Nanobody recognition of an antibiotic biosynthesis monooxygenase

A glutamate projecting from a helix marked the binding site on the target, an antibiotic biosynthesis monooxygenase from Alphaproteobacteria. The CDR2 and CDR3 loops of the starting nanobody converged on it, while CDR1 rested against a nearby strand. All structures were predicted, and every effect on binding was computed from the modelled interface rather than measured.

Target sequence: MTALTIIVEFETHEGREEEFTALIREHARKTLEEEPGCLRFEVIKPIERDGTPIPNKVMVNELYANEAAVTAHENNPRLTRVRAANAPLLKSSRLILARSLSAKTTDQGLTPQQLNASNDD

Starting nanobody: QLQLVESGGGLVQAGGSMRLSCAASGTGILVEMGWHRQAPGKQRELVAKIGLFTTDYDDSVKGRFTISRDNTKNTVYLQMNSLKVEDTAVYYCAALPNYYTDDYYWGQGTQVTVSS

This is the structural model for those sequences.
């Protein structure tokens, strides 16, 4: 059983980034709500070294528990509407599928809550 | 730009076999690849598709056709066995780069002709 990462790089048409970001954030929220096998769905903004946002670029970083979880995502009937809504906003995209090489229990960092709990000692 | 290059079509006797191949250019993974066909006077219809971990077939080809993919080459194959005259069509490769855009890419098509 191996967790799977999906990273997608999006380039939006000029002036369409805000609209796309709103749609993909709603999609992320719905995916986490509807698909128990989706462990993370993060919408992220590429930046320059000085922190400046890179215009018209958005990315997502998705984590799925296993192949069955990715299959459930593929078969989510909402995707048809998501594709149709996104299509006029996007200039290009690139998807990367990756297998986690890290062990779940040994390679996870602490959450902010976990860090604060250790300070109570 | 994603480009799809089909190969393998031709003429075959009923009951025979044929294998189609489709190679995709580009560096990203494709979440779906598949085959559609269009017979004379008919609409283009799905034959088979393959997702990252799943396959799906039209009922008319189940048990006779097998779709497979080689992700290291971004290549999809359609093994067609027990061919029937009704399978005669132009076969088109299709690919979808990701779940979040409606940018299906299509090959130019390859003719498959099944003679009785």
């Amino acid at each position: 059983m191996t967790a799977l990462t999906i990273i997608v790089e999006f380039e939006t048409h000029e002036g369409r980034e805000e609209e796309f970001t709103a749609l993909i954030r709603e999609h992320a929220r719905k995916t986490l709500e509807e698909e128990p096998g989706c462990l993370r769905f993060e919408v992220i903004k590429p930046i320059e070294r000085d922190g400046t946002p890179i215009p018209n670029k958005v990315m997502v970083n998705e984590l799925y528990a296993n192949e069955a979880a990715v299959t459930a995502h593929e078969n989510n009937p909402r995707l048809t509407r998501v594709r149709a809504a996104n299509a006029p906003l996007l200039k290009s995209s690139r998807l990367i599928l990756a297998r986690s090489l890290s062990a779940k229990t040994t390679d996870q960092g602490l959450t902010p809550q976990q860090l604060n709990a250790s300070n109570d000692d | 730009q994603l480009q799809l290059v089909e190969s393998g079509g031709g003429l075959v006797q009923a009951g025979g076999s044929m294998r189609l191949s489709c190679a995709a250019s580009g560096t990203g993974i494709l979440v779906e690849m598949g085959w559609h066909r269009q017979a004379p006077g008919k609409q283009r219809e799905l034959v088979a598709k393959i997702g990252l971990f799943t396959t799906d077939y039209d009922d008319s080809v189940k048990g006779r056709f097998t779709i497979s993919r080689d992700n290291t080459k971004n290549t999809v194959y359609l093994q067609m066995n027990s061919l029937k005259v009704e399978d005669t069509a132009v076969y088109y490769c299709a690919a979808l780069p990701n779940y979040y855009t409606d940018d299906y890419y299509w090959g130019q098509g390859t003719q498959v002709t099944v003679s009785s």

Residues were numbered sequentially along each chain, without an antibody numbering scheme, making that glutamate Glu74. Each substitution was made in, and compared with, the best binder so far, called the template.

1. The substitution p.Asn98Thr in CDR3 was predicted to be deleterious. Asparagine had hydrogen-bonded to target Ser93 and rested on Leu95, whereas threonine touched target Val8 and Ser93 without the bond. A shorter, branched side chain may have placed its polar group poorly against this strand.

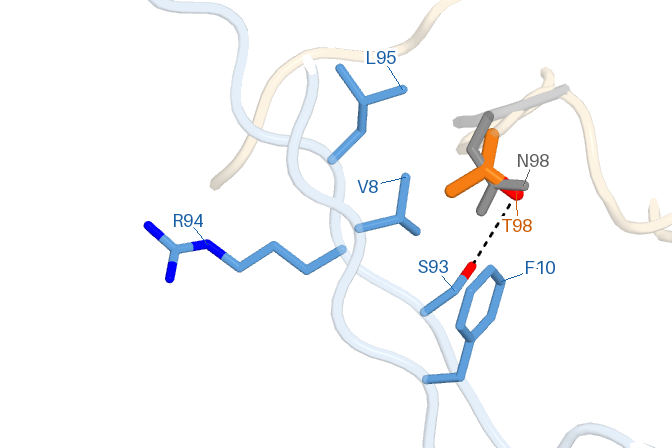
The site of p.Asn98Thr, with the old side chain gray, the new one orange, and target residues including Val8, Ser93 and Leu95 blue. Here and below, any dashes link polar atoms that lie close in one sampled model; the discussion ignores those that don't recur across predictions.

2. In CDR2, p.Thr54Val was predicted to be damaging. Valine preserved the contact with target Thr71 but could not reproduce threonine's hydrogen bond to Glu74. Because the two side chains are nearly alike in shape, the missing hydroxyl was the likely cause.

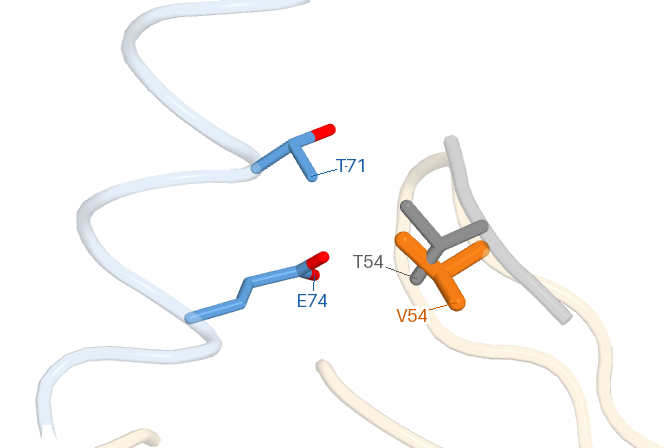
The substitution p.Thr54Val beside target Thr71 and Glu74.

3. The prediction for p.Leu52Ala in CDR2 was neutral, and the template kept leucine. Alanine gave up the contact with target Leu97 while the backbone hydrogen bond to Glu74 persisted, suggesting that the larger side chain contributed little.

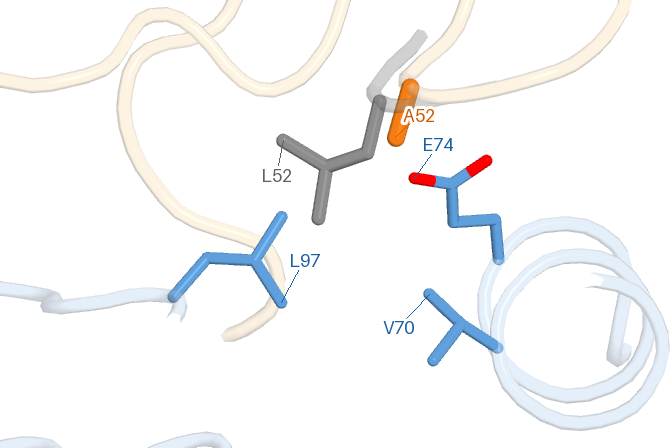
The substitution p.Leu52Ala with target Val70, Glu74 and Leu97.

4. Lengthening a CDR3 acid through p.Asp102Glu was predicted to be tolerated, and was not adopted. Aspartate had lain against target Arg83, while glutamate only grazed Arg83 and Ala87. Close contact between this acid and the arginine therefore seemed dispensable.

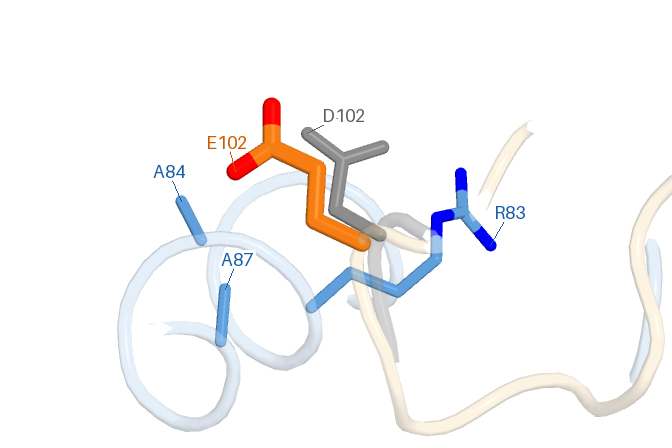
The substitution p.Asp102Glu near target Arg83, Ala84 and Ala87.

5. A deleterious effect was predicted for p.Asn98Ser. Serine kept the hydrogen bond to target Ser93 but no longer reached Leu95, and binder Tyr100 exchanged its packing against target His73 for Ile24. The bond alone was apparently insufficient, and side-chain length may also have mattered.

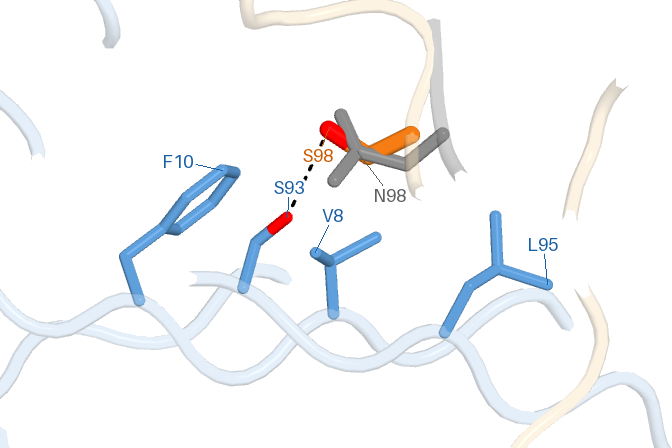
The substitution p.Asn98Ser with target Val8, Phe10, Ser93 and Leu95.

6. In CDR1, p.Ile29Val was predicted to be neutral, so isoleucine stayed. Valine retained the nonpolar contact with target Leu95, touched Leu97 and allowed a hydrogen bond between its backbone and that of Leu95. These additions brought no net gain, and either branched residue appeared adequate.

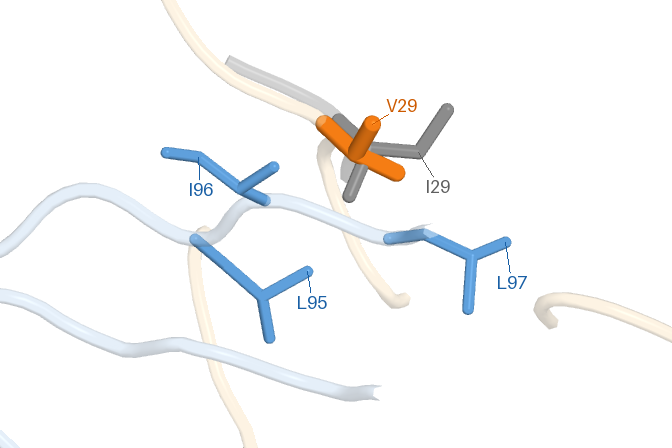
The substitution p.Ile29Val alongside target Leu95, Ile96 and Leu97.

7. The CDR2 substitution p.Gly51Arg was predicted to be beneficial and entered the template. Glycine had scarcely reached target Glu74. Arginine lay against it, formed a salt bridge with it and hydrogen-bonded to neighbouring Asn75. This pairing of a long cation with a polar, acidic patch probably outweighed the loss of binder Leu52's backbone bond to Glu74.

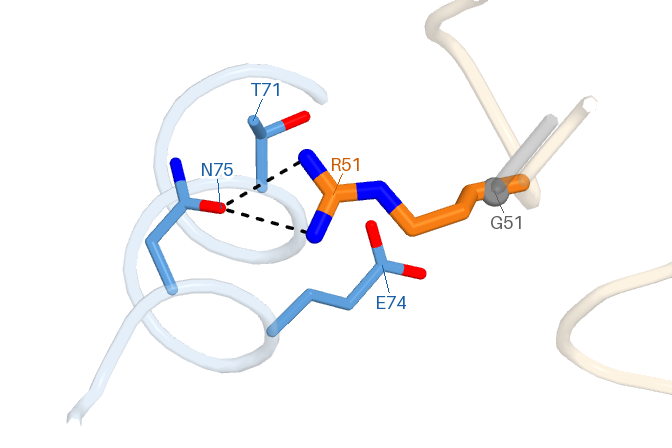
The substitution p.Gly51Arg with target Thr71, Glu74 and Asn75.

8. Also in CDR2, p.Phe53Val was predicted to be severely damaging. The phenyl ring had spanned target Leu4, Glu67 and Val70. Valine kept the helical contacts and added Thr71, but fell short of Leu4 on the strand, and binder Ile29 parted from target Leu95. Valine was probably too small to bridge helix and strand.

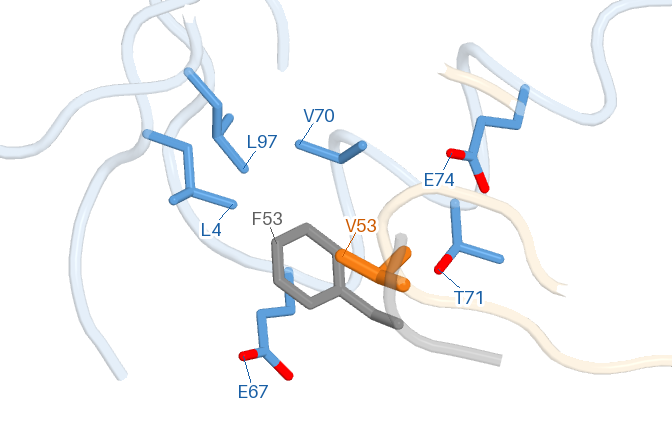
The substitution p.Phe53Val among target Leu4, Glu67, Val70 and Thr71.

9. The charge reversal p.Asp102Lys was predicted to be advantageous and was carried forward. Lysine rested on target Ala84 instead of Arg83, and binder Asn98 gained a backbone hydrogen bond to that arginine. Binder Tyr100 reached target Val82 but lost its packing against Glu62 and its bonds to His73 and Asn86. CDR3 may have settled more favourably, although these mixed changes gave no clear explanation.

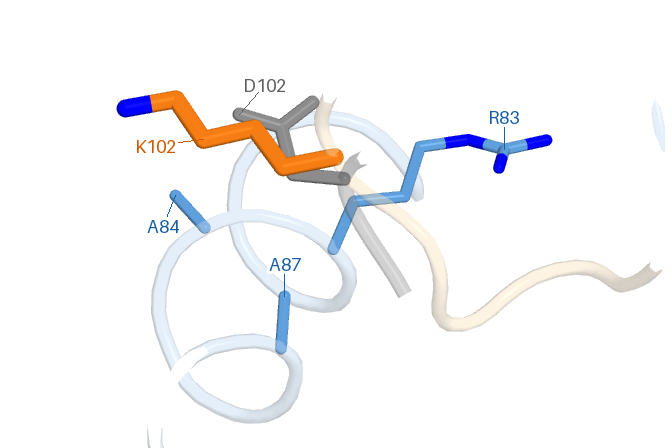
The substitution p.Asp102Lys near target Arg83, Ala84 and Ala87.

10. A beneficial effect was predicted for p.Asn98Asp, which joined Arg51 and Lys102 in the template. Aspartate preserved the hydrogen bond to target Ser93 and the backbone bond to Arg83, while leaving Leu95. No new contact accounted for the gain, but a carboxylate with asparagine's shape may have been a better acceptor for Ser93.

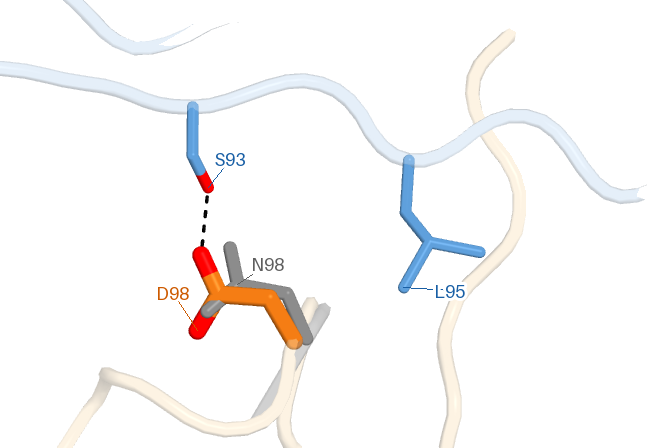
The substitution p.Asn98Asp beside target Ser93 and Leu95.

11. The reversion p.Lys102Asp was predicted to be deleterious. Aspartate touched target Arg83 as well as Ala84. Binder Tyr100 gained a hydrogen bond to target Glu62 but left Asn86, and binder Tyr99 left target Leu95. Despite the nearby arginine, an acid again seemed less suitable than lysine, perhaps through its effect on the rest of the loop.

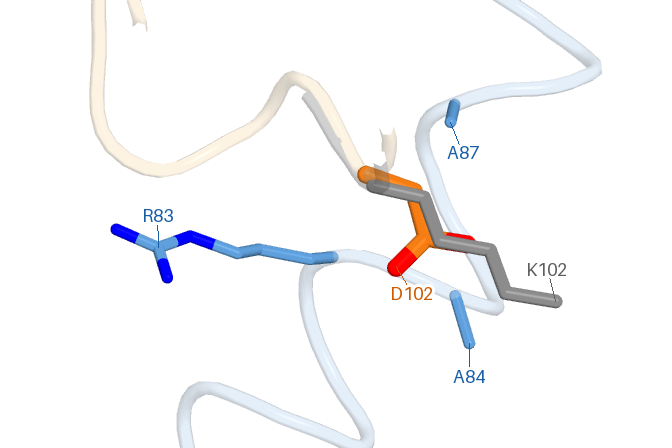
The substitution p.Lys102Asp with target Arg83, Ala84 and Ala87.

12. The prediction for p.Asp98Ser was damaging. Serine merely brushed target Ser93, losing both the hydrogen bond to it and the backbone bond to Arg83. As in the earlier trials at this position, a short hydroxyl side chain appeared a poor replacement for a longer polar one.

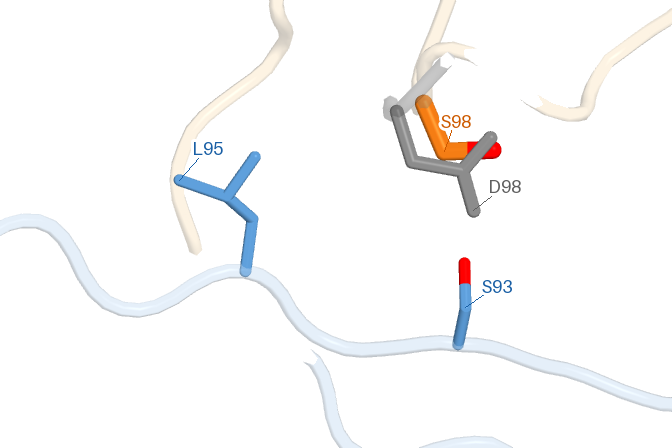
The substitution p.Asp98Ser beside target Ser93 and Leu95.

13. Further along CDR3, p.Asp103Asn was predicted to be neutral and left the template unchanged. Neither residue engaged the target consistently, which probably explained why removing the charge mattered so little.

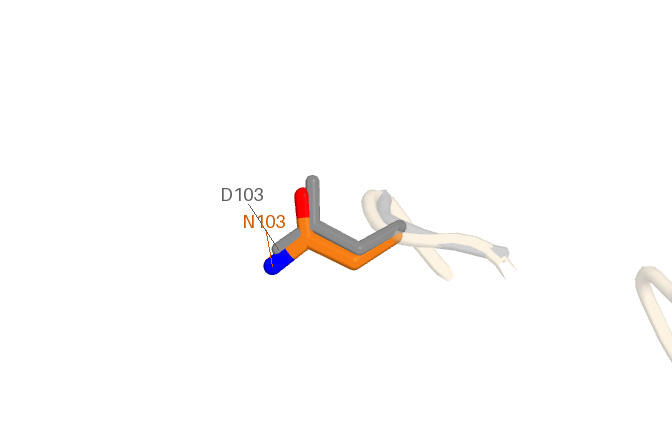
The substitution p.Asp103Asn, with no target residue near enough to be drawn.

14. Trimming CDR1 through p.Val31Ala was predicted to be deleterious. Valine had sat against target Leu95, whereas alanine made only glancing contact with it and Glu74. Binder Tyr99 also traded target Leu79 and Leu95 for Ile6. Valine's methyl groups may have supported a hydrophobic cluster shared by CDR1 and CDR3.

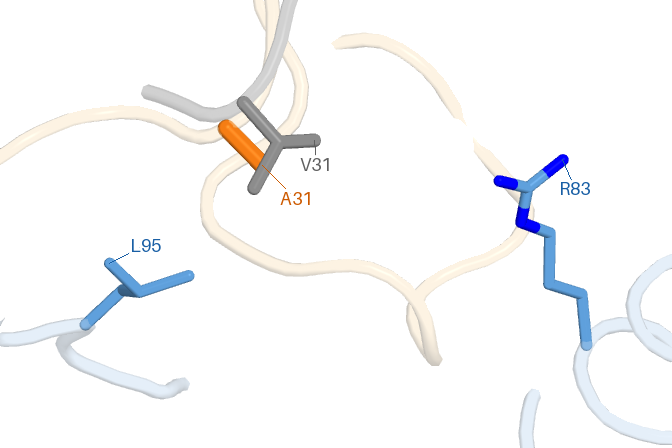
The substitution p.Val31Ala with target Arg83 and Leu95.

15. In CDR3, p.Tyr100Val was predicted to be damaging. Tyrosine had nestled among target Phe10, Ile24, His27, Val82 and Asn86. With valine the binder shifted, bringing this position against target Leu90, Lys91 and Ser92. Binder Arg51 lost its salt bridge and Asp98 its hydrogen bonds, suggesting that the large ring had helped to orient the whole nanobody.

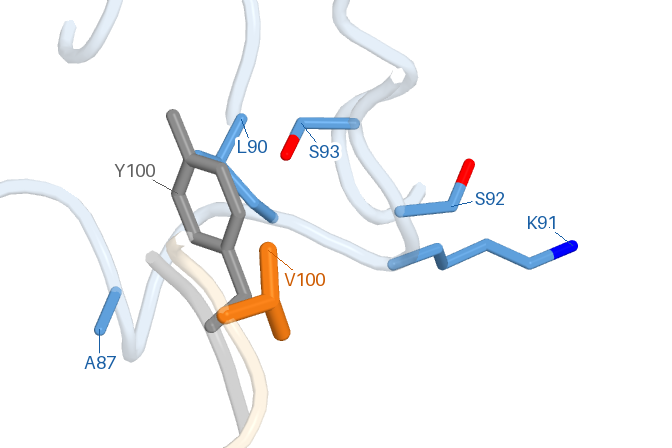
The substitution p.Tyr100Val, with the old binder laid onto the new pose, near target Leu90, Lys91 and Ser92.

16. A strongly deleterious effect was predicted for p.Phe53Arg. Arginine formed a salt bridge with target Glu67 and still touched Val70, but abandoned the ring's contacts with Leu4 and Leu97. Binder Arg51 also lost its salt bridge. New hydrogen bonds from CDR2 to target Glu74 apparently could not make up for these losses.

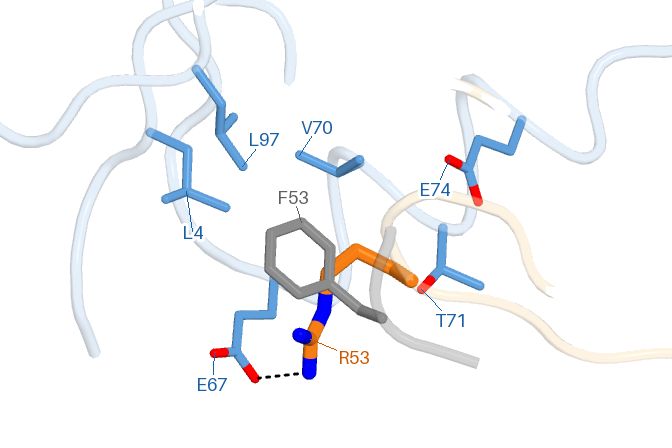
The substitution p.Phe53Arg among target Leu4, Glu67, Val70, Glu74 and Leu97.

17. The substitution p.Phe53Asp was predicted to be severely damaging. The complex could not be modelled reliably, so no new contacts could be assigned. A short carboxylate would plausibly have been ill suited to the ring's place between the target's leucines and its acidic Glu67.

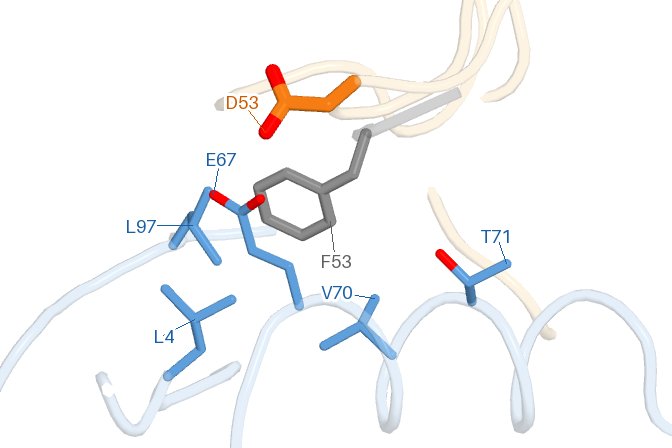
The substitution p.Phe53Asp with target Leu4, Glu67, Val70 and Leu97.

18. For p.Arg51Leu, the prediction was deleterious. Leucine still lay against target Glu74 but could form neither the salt bridge nor the hydrogen bond to Asn75. A new bond from binder Thr27 to target Arg94 did not compensate, implying that arginine's charged tip mattered beyond its bulk.

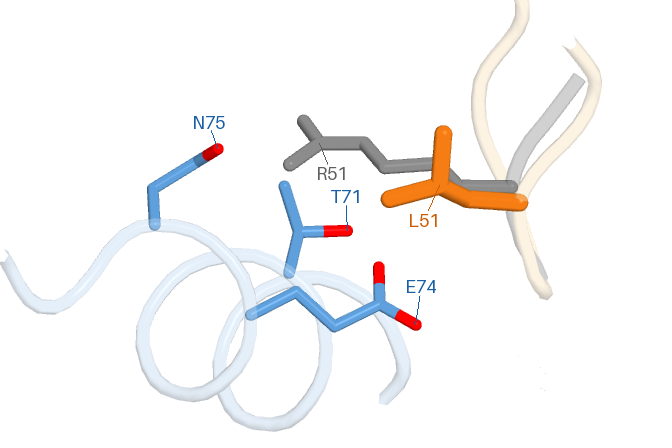
The substitution p.Arg51Leu beside target Thr71, Glu74 and Asn75.

19. Exchanging rings through p.Phe53His was predicted to be strongly deleterious. Histidine kept the contacts with target Glu67 and Val70 but lost Leu4 and Leu97, and binder Tyr99 parted from target Leu95. Aromatic character alone seemed insufficient when the ring was smaller and more polar.

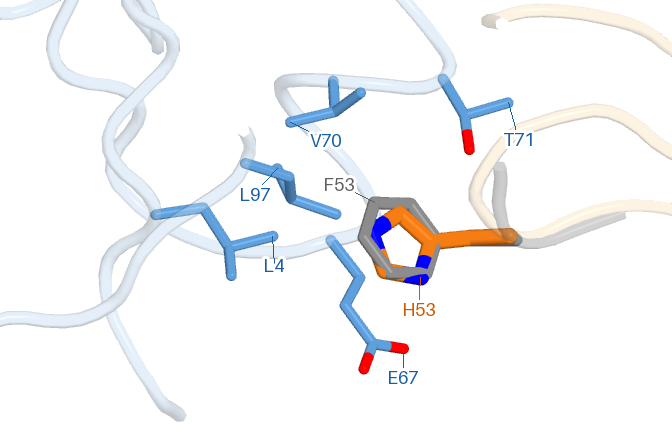
The substitution p.Phe53His among target Leu4, Glu67, Val70 and Leu97.

The best design of the series was the template established in trial 10, p.Gly51Arg/p.Asn98Asp/p.Asp102Lys. It was predicted to bind far better than the starting nanobody, and its interface was modelled with confidence.

Final nanobody: QLQLVESGGGLVQAGGSMRLSCAASGTGILVEMGWHRQAPGKQRELVAKIRLFTTDYDDSVKGRFTISRDNTKNTVYLQMNSLKVEDTAVYYCAALPDYYTKDYYWGQGTQVTVSS

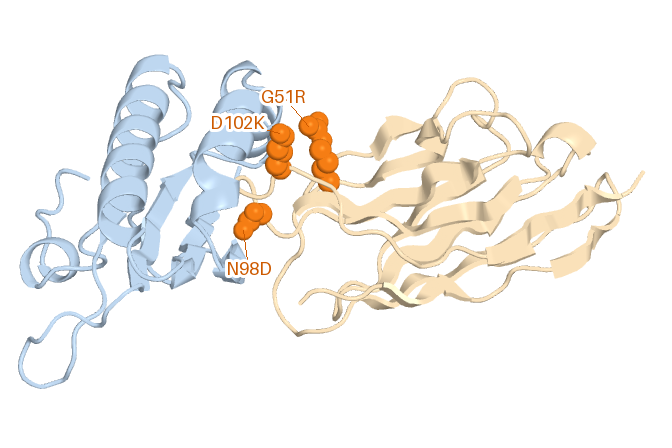
The whole final complex, with the target pale blue, the binder pale orange and the side chains of p.Gly51Arg/p.Asn98Asp/p.Asp102Lys as orange spheres.

Overall, the predictions favoured a binder with aromatic anchors and well-placed polar groups. Binder Phe53, bridging the target's helix and its strand residues Leu4 and Leu97, was the most sensitive position tested. Binder Tyr100 occupied the pocket around target Phe10 and His27, and binder Val31 covered target Leu95. Binder Tyr99 bonded to target Glu74 but was never varied. Among polar residues, the models preferred Arg51 opposite target Glu74 and Asn75, Asp98 opposite target Ser93, and Lys102 beside target Ala84. They also preferred threonine to valine at position 54, although its hydrogen bond was absent from the final complex.

Binder positions 29, 52 and 103 accepted the modest changes tried. The predictions argued against small or polar replacements at 53 above all, and also against shrinking 31 or 100, short hydroxyl side chains at 98, removing the cation at 51 and placing an acid at 102.